# Design review: an antibody Fv against a Tepidibacter L7Ae-family protein

The target is a ribosomal L7Ae/L30e/S12e/Gadd45 family protein from Tepidibacter.

Target sequence: MDLQSLRNEKKVIGTKQAIRALKENKAKVVFIAQDAEKHVTKHVEELSKQNNVDIIYVDFMEELGRSCNIQVGAAIVAVLK

Starting Fv, numbered sequentially along each chain: VH: QVQLVQSGAEVKKTGSSVKVSCKASGYNVSFQTVHWVRQAPGQALEWMGHFLPALNSRKYNDKFKGRVTLTVDRSMSTAYMELSSLRSEDTAMYYCKTWQGSFDYWGQGTMVTVSS VL: DIVMTQSPDSLAVSLGERATINCKSSQSLYRSLTKKNLLTWYQQKPGQPPKLLIYWASNRASGVPDRFSGSGSGTDFTLTISSLQAEDVAVYYCQNSNRAPFTFGQGTKVEIK

The two are predicted to dock like this:
């Protein structure tokens, strides 16, 4: 998967939406920005590991947001099955 | 457990190239940014660039403009840093590193010695 | 490029005493989106790779003793070792983690007095 692939992927953006996708077993892979609030991202990390969903770590929320073609940053993106 | 193991020391002539390998274990090398940092003997650390393969995202320090190439071989779980047009001032210890949560992971370093 | 300047270049401190290292950046390391100061501190002992101590100016990395603390914001940052131990003899580096190039300070050597 590359930057262009992520833009075209079926996905949800945000912590609550990612948690929901993980709990419903709909997440294929999760992206987490390393500069996001750690206590917010920790639960997504735990759920992803429990569900054997791969986690890709991006350095900055701005990079992850740009990868999803949004003007704001993103802490978490879950790519859907 | 995450581990980064680098290739052995190299002695090179000025004008040649060097390609340092960094084999990752305990995680998928495509899923985390690999940073490359060097340190000349007795001097400070110097950031060279980074690469996140999953997003095909590369960034280089302009100081090295055009001389650094960062790649990954996913089948070998290995990141590479190639530095071309070597100069004597490129003599340094070269490190790969990654960061996951509140842990960082460094390779053991690869000494590259450049002589005429 | 963001220039990172450490002071002092070297520091001699008695065992059990406080060591203080300053780091100044030529531009702010604050990110408004995350409200974090993206300043990193490393410890490096001879013959070893650097070891992460502090990230985001004030967060201790996993396994780092409580005697290490980071503070500051914007352009002015401090690493404090509250009670210096023998194993703390090393060179300490600050790094701009805000934007590329992710430049380092020149280092501060800490020794036992």
């Amino acid at each position: 998967m590359d930057l262009q692939s992520l833009r075209n992927e079926k996905k949800v953006i945000g912590t609550k939406q990612a948690i929901r996708a993980l709990k419903e077993n709909k997440a294929k892979v999760v992206f987490i920005a390393q500069d996001a609030e750690k206590h917010v991202t920790k639960h997504v990390e735990e759920l992803s590991k429990q569900n054997n969903v791969d986690i890709i770590y991006v350095d900055f929320m701005e990079e992850l947001g740009r990868s999803c073609n949004i003007q704001v940053g993103a802490a978490i993106v879950a790519v859907l099955k | 457990q995450v581990q980064l193991v680098q290739s052995g020391a190299e002695v090179k002539k000025t004008g040649s190239s060097v390609k340092v390998s960094c084999k990752a274990s305990g995680y998928n090398v495509s899923f985390q940014t690999v940073h490359w940092v060097r340190q000349a003997p007795g001097q400070a650390l110097e950031w060279m660039g980074h690469f996140l393969p999953a997003l095909n995202s590369r960034k280089y320090n302009d100081k090295f403009k055009g001389r650094v190439t960062l790649t990954v071989d996913r089948s070998m779980s290995t990141a590479y840093m190639e530095l071309s047009s070597l100069r004597s001032e490129d003599t340094a210890m070269y490190y790969c590193k990654t960061w996951q949560g509140s842990f960082d992971y460094w390779g053991q370093g690869t000494m590259v010695t450049v002589s005429s | 490029d963001i220039v990172m300047t450490q002071s002092p270049d070297s520091l001699a401190v008695s065992l059990g005493e406080r060591a203080t290292i300053n780091c100044k950046s030529s531009q702010s390391l604050y990110r408004s989106l995350t409200k974090k100061n993206l300043l990193t501190w490393y410890q490096q002992k001879p013959g070893q790779p650097p070891k992460l101590l502090i990230y985001w100016a004030s967060n201790r990395a996993s396994g780092v003793p409580d005697r290490f603390s980071g503070s500051g914001s914007g352009t002015d940052f401090t690493l404090t070792i509250s009670s210096l131990q023998a194993e703390d003899v090393a060179v300490y580096y600050c790094q701009n983690s805000n934007r590329a190039p992710f430049t380092f300070g020149q280092g501060t050597k800490v020794e036992i007095k």

All structures and effects on binding described here are computed, not measured.

## 1. Light-chain p.Leu33Met

Light-chain Leu33 rests against target Met61 and Glu62. With methionine there, predicted affinity is essentially unchanged, so the starting design remains the template. The longer side chain also reaches target Val72 and Gly73, but that extra contact apparently adds little.

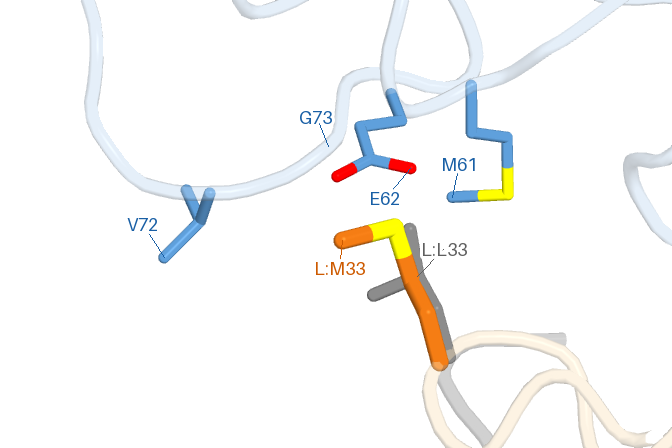
Light-chain p.Leu33Met, with the old side chain gray, the new one orange, and target Met61, Glu62, Val72 and Gly73 blue. Throughout, dashed lines are the polar contacts of just the one model drawn; the text counts only contacts that most of the models share.

## 2. Heavy-chain p.Gln32Phe

Heavy-chain Gln32 lies against target Tyr57. The change gives a better predicted binder, which becomes the template. Phe32 itself only grazes Tyr57, but heavy-chain Tyr27 now meets that ring and hydrogen-bonds to the target Ile55 backbone. Heavy-chain Trp99 trades its backbone bond to target Gln34 for contact with Asp59. The benefit may be indirect, through the seating of CDR-H1.

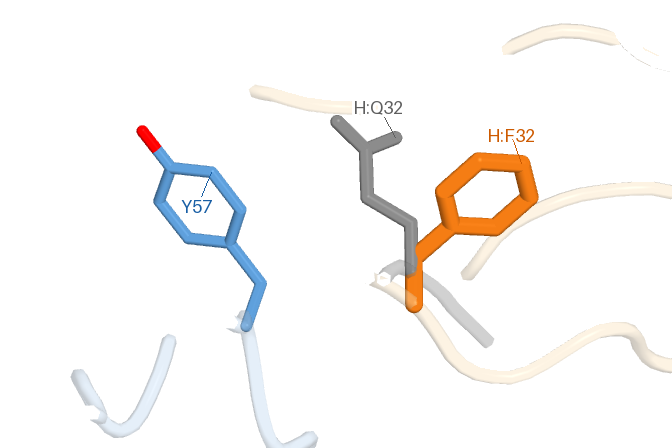
Heavy-chain p.Gln32Phe beside target Tyr57.

## 3. Heavy-chain p.Phe103Pro

Heavy-chain Phe103, in CDR-H3, just brushes target Gln34. Predicted affinity holds steady, and the template is kept. Proline makes no lasting target contact, suggesting that the ring contributes little in this template.

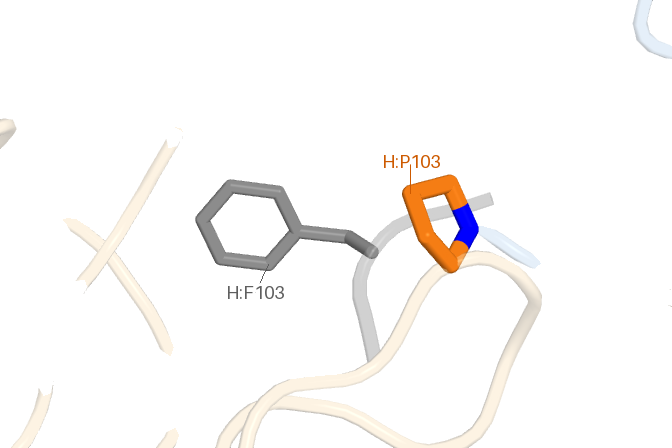
Heavy-chain p.Phe103Pro, with the old binder overlaid on the new pose and no target residue near enough to draw.

## 4. Heavy-chain p.Tyr27Pro/p.Phe31Gln

Heavy-chain Tyr27 engages target Ile55 and Tyr57, while heavy-chain Phe31 covers target Asp54 and Ile56 and pairs backbones with Tyr57. This design is a poorer predicted binder and is dropped. Gln31 hydrogen-bonds to Asp54 and still touches Ile56, but the backbone pairing disappears and Pro27 has no stable contact. A loosened hold on the target strand is plausible, though neither change is tested alone.

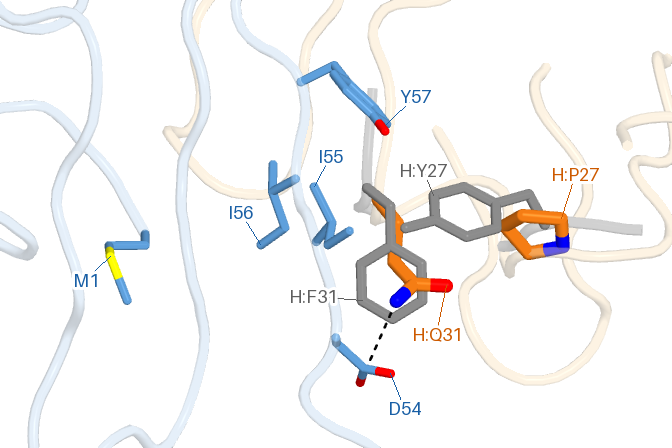
Heavy-chain p.Tyr27Pro/p.Phe31Gln along target Asp54 to Tyr57.

## 5. Heavy-chain p.Phe31Ala

This change removes the heavy-chain ring covering target Asp54 and Ile56. Predicted affinity is about the same, and the template retains phenylalanine. Ala31 preserves the backbone bond to target Tyr57, although heavy-chain Tyr27 loses its bond to target Ile55. The ring appears dispensable.

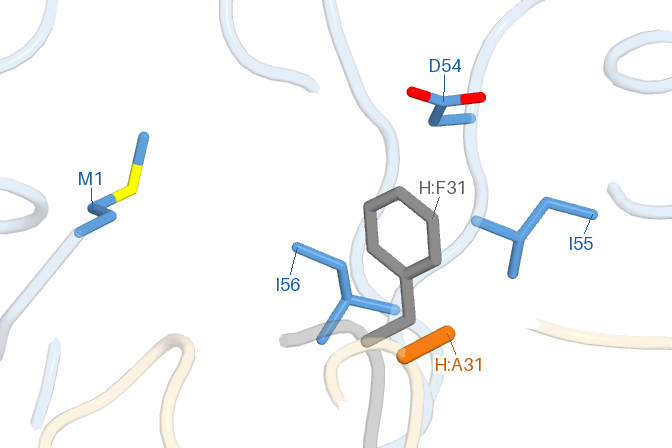
Heavy-chain p.Phe31Ala near target Asp54, Ile55 and Ile56.

## 6. Heavy-chain p.Trp99Tyr/p.Phe103His

Heavy-chain Trp99 sits against target Asp59 and Phe60, and heavy-chain Phe103 skims target Gln34. Predicted affinity decreases, so neither change is kept. Tyr99 makes only a backbone bond to Gln34, His103 has no steady partner, and heavy-chain His50 gains a bond to target Asp59. Since position 103 tolerates proline, lost tryptophan packing is the likelier cause.

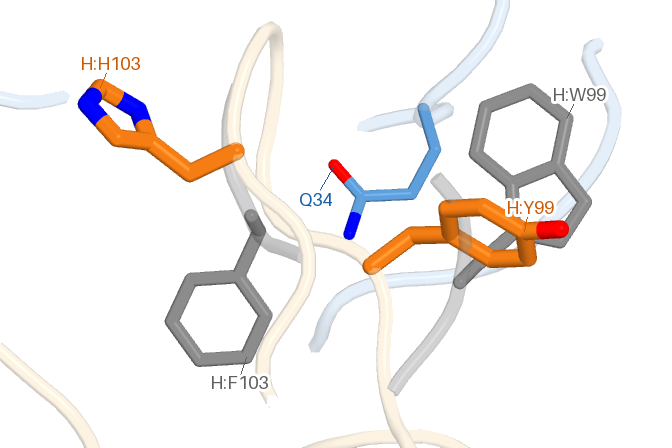
Heavy-chain p.Trp99Tyr/p.Phe103His near target Gln34, with the old binder overlaid on the new pose.

## 7. Heavy-chain p.Phe31Ile/p.Thr33Asn and light-chain p.Arg31Tyr

Heavy-chain Phe31 lies along the target strand, and heavy-chain Thr33 touches target Asp59. Light-chain Arg31 contacts target Phe60 and forms a salt bridge with Glu62. The result is a far poorer predicted binder, and the template stands. No reliable binding arrangement emerges, so contacts cannot explain the loss or assign it to one change.

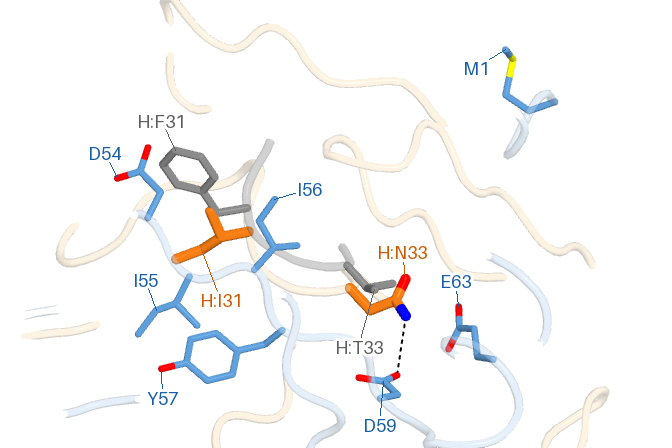
Heavy-chain p.Phe31Ile/p.Thr33Asn with target Asp54 to Tyr57 and Asp59.

## 8. Heavy-chain p.Leu55Glu

Heavy-chain Leu55, in CDR-H2, nestles against target Leu6 and Phe31. Glutamate decreases predicted affinity and is not adopted. It touches target Leu3 instead, while heavy-chain Thr33, His35 and Trp99 all lose contact with target Asp59. This hydrophobic patch probably cannot repay the cost of stripping water from a carboxylate.

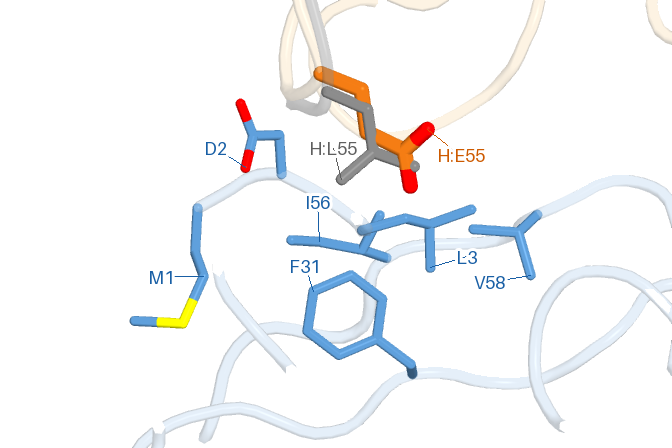
Heavy-chain p.Leu55Glu near target Leu3, Phe31 and Val58, with the old binder overlaid on the new pose.

## 9. Heavy-chain p.Ala54Asn

Heavy-chain Ala54 touches target Ile56. Asparagine makes a poorer predicted binder, so alanine stays. The same contact persists and offers no clear explanation, though a larger polar group may suit this nonpolar neighbor less well.

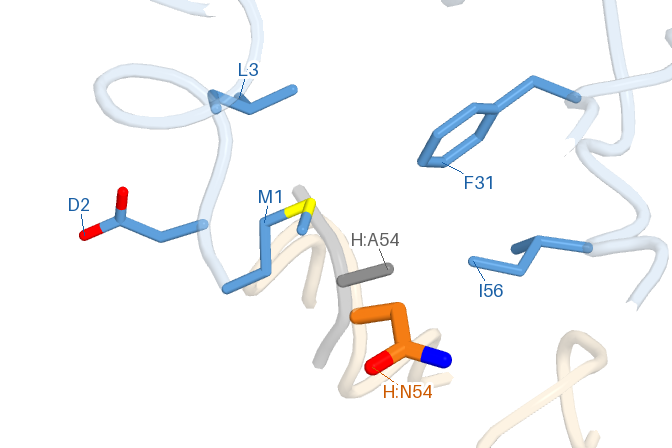
Heavy-chain p.Ala54Asn near target Leu3, Phe31 and Ile56.

## 10. Heavy-chain p.Gln100Arg and light-chain p.Lys36Arg

Heavy-chain Gln100 has no consistent target contact, while light-chain Lys36 forms a salt bridge with target Glu37. Predicted affinity increases, and both changes enter the template. Light-chain Arg36 keeps the bridge and adds a hydrogen bond to the target Asp35 backbone, and heavy-chain Arg100 reaches target Tyr57. Some packing on target Asp59 and Phe60 is lost. Arginine's reach and multiple hydrogen-bond donors may help, but the two contributions cannot be separated.

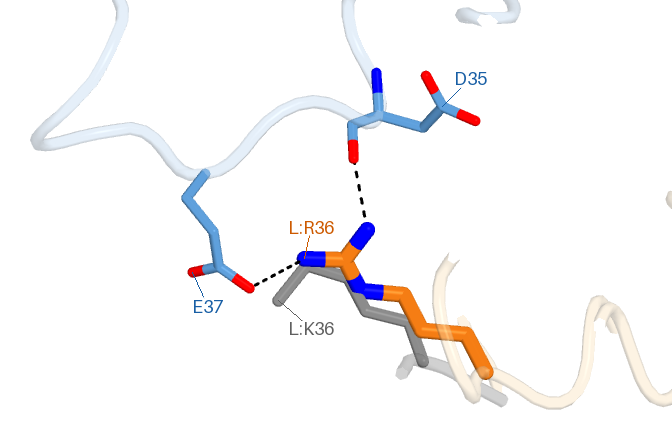
Light-chain p.Lys36Arg with target Asp35 and Glu37.

## 11. Heavy-chain p.Phe31Asp/p.Ser57Tyr

Heavy-chain Phe31 covers target Asp54 and Ile56, whereas heavy-chain Ser57 scarcely reaches target Glu63. Predicted affinity decreases sharply, and the pair is discarded. The new tyrosine remains marginal and Asp31 keeps the backbone bond to target Tyr57, but heavy-chain Tyr27 loses its hold on the strand. Because alanine is tolerated at position 31, repulsion from Asp54 seems likelier than ring loss, although the second change may contribute.

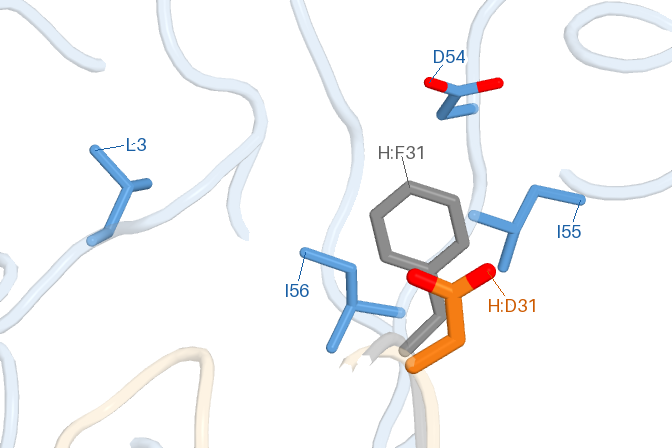
Heavy-chain p.Phe31Asp beside target Asp54 and Ile56.

## 12. Heavy-chain p.Phe31Lys/p.Gly101Arg and light-chain p.Leu38Glu

Heavy-chain Phe31 faces target Asp54 and Ile56, the heavy-chain Gly101 backbone bonds to target Gln34, and light-chain Leu38 touches target Phe60. Together the changes yield a better predicted binder, now the template.

Lys31 forms a salt bridge with Asp54 while retaining the Ile56 contact and backbone pairing. Arg101 bonds to the backbones of target Gln34 and Ala36 and lies against Lys38, though heavy-chain Arg100 leaves target Tyr57. Light-chain Glu38 sits near the like-charged target Asp35. The new basic residues plausibly outweigh that repulsion, but no change is isolated.

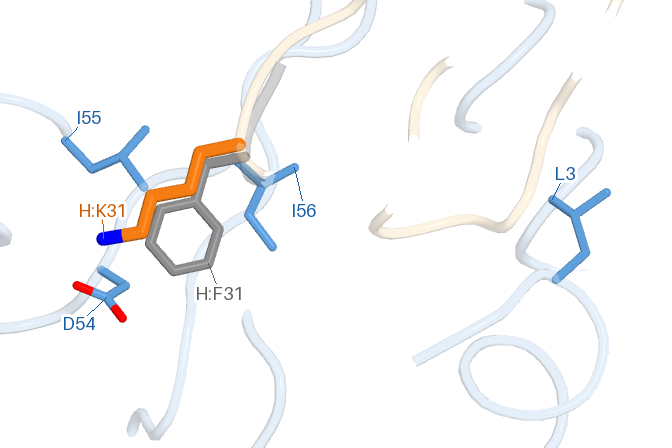
Heavy-chain p.Phe31Lys beside target Asp54 and Ile56.

## 13. Heavy-chain p.Leu55Glu

In this template, heavy-chain Leu55 contacts target Leu3, Leu6, Phe31, Val58 and Ser67, and pairs backbones with Leu3. A large decrease in predicted affinity follows the change, so leucine stays. Of those contacts Glu55 retains only packing against Leu3, whose backbone now bonds to heavy-chain Ala54. The carboxylate also approaches target Glu63. Lost hydrophobic packing fits both this result and design 8, with repulsion possibly adding to the cost here.

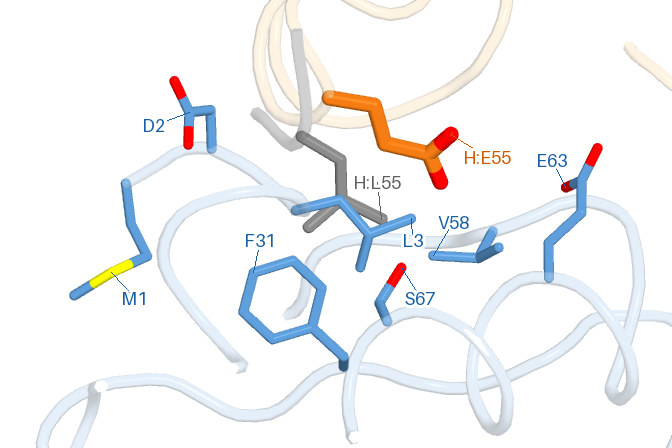
Heavy-chain p.Leu55Glu among target Leu3, Phe31, Val58, Glu63 and Ser67.

## 14. Light-chain p.Arg31Lys

Light-chain Arg31 leans on target Phe60 and pairs with Glu62. Lysine leaves predicted affinity roughly level, and the template is unchanged. The salt bridge survives while the Phe60 contact goes, suggesting that a positive charge suffices here.

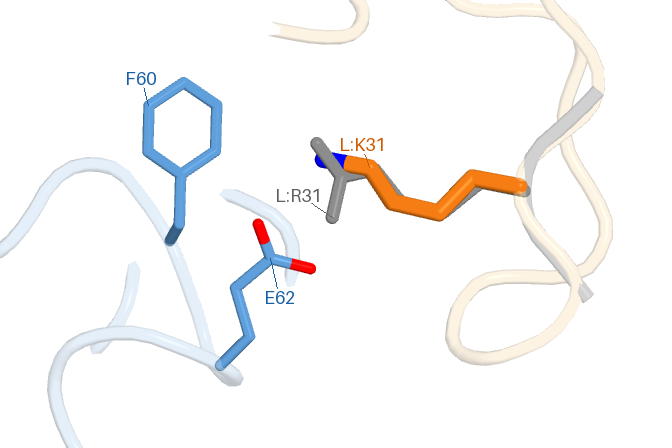
Light-chain p.Arg31Lys with target Phe60 and Glu62.

## 15. Heavy-chain p.Thr33Pro/p.Leu52Gln/p.Arg101Phe

Heavy-chain Thr33, Leu52 and Arg101 respectively contact target Asp59, Val58 and the stretch from Gln34 to Lys38. The combination is a poorer predicted binder and is set aside. Pro33 spans target Tyr57 to Asp59, and Gln52 hydrogen-bonds to target Glu63 and the Asp59 backbone. However, Phe101 keeps only the Lys38 contact, and heavy-chain Ala54 and Leu55 lose packing against target Ile56, Leu6 and Phe31. Either loss could outweigh the gains.

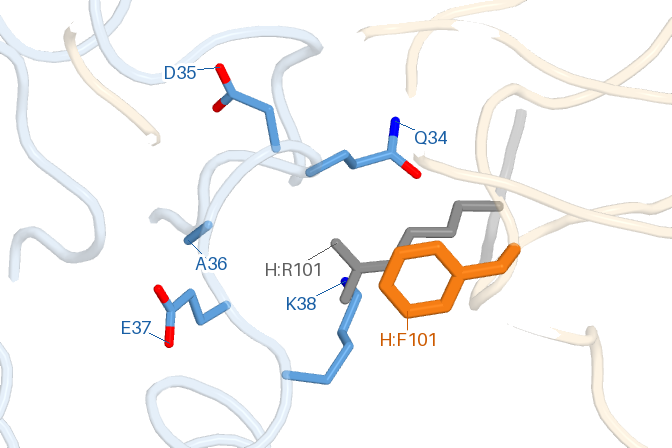
Heavy-chain p.Arg101Phe beside target Gln34 to Lys38.

## The resulting Fv

Design 12 is the best overall, a far better predicted binder than the start, with a confidently modelled interface. It carries heavy-chain p.Phe31Lys/p.Gln32Phe/p.Gln100Arg/p.Gly101Arg and light-chain p.Lys36Arg/p.Leu38Glu.

Final sequence: VH: QVQLVQSGAEVKKTGSSVKVSCKASGYNVSKFTVHWVRQAPGQALEWMGHFLPALNSRKYNDKFKGRVTLTVDRSMSTAYMELSSLRSEDTAMYYCKTWRRSFDYWGQGTMVTVSS VL: DIVMTQSPDSLAVSLGERATINCKSSQSLYRSLTKRNELTWYQQKPGQPPKLLIYWASNRASGVPDRFSGSGSGTDFTLTISSLQAEDVAVYYCQNSNRAPFTFGQGTKVEIK

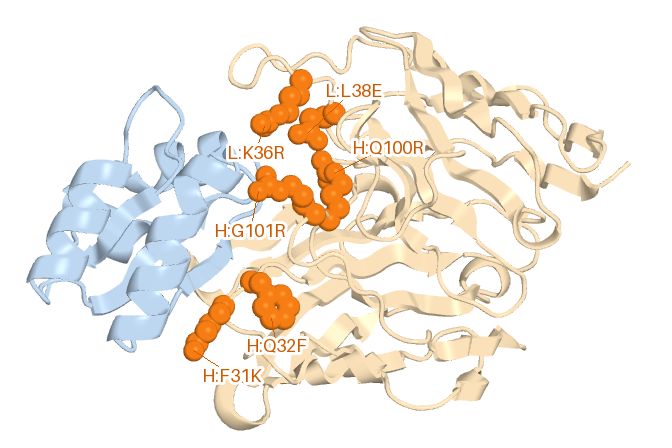
The whole final complex, with the target pale blue, the binder pale orange and side chains that differ from the start as orange spheres.

## What this target wants

The predictions favor nonpolar CDR-H2 contacts: leucine at heavy-chain 55 against target Leu3, Leu6 and Phe31, and small alanine at heavy-chain 54 against target Ile56. Along the target strand, they favor keeping heavy-chain Tyr27 and the backbone bond from heavy-chain 31 to target Tyr57. Heavy-chain Phe32 is the only gain traced to a single change, and heavy-chain Trp99 appears worth keeping against target Asp59 and Phe60.

Around these contacts, the predictions favor basic side chains: heavy-chain Lys31 facing target Asp54, heavy-chain Arg101 and light-chain Arg36 at the target loop from Gln34 to Glu37, and arginine or lysine at light-chain 31 facing target Glu62. Most of this evidence comes from combined changes, which also leave the value of heavy-chain Arg100 and light-chain Glu38 unresolved.

On the heavy chain, the predictions argue against glutamate at 55 and asparagine at 54 and, less directly, against aspartate at 31, proline at 27 and new polar contacts that come at the expense of hydrophobic packing.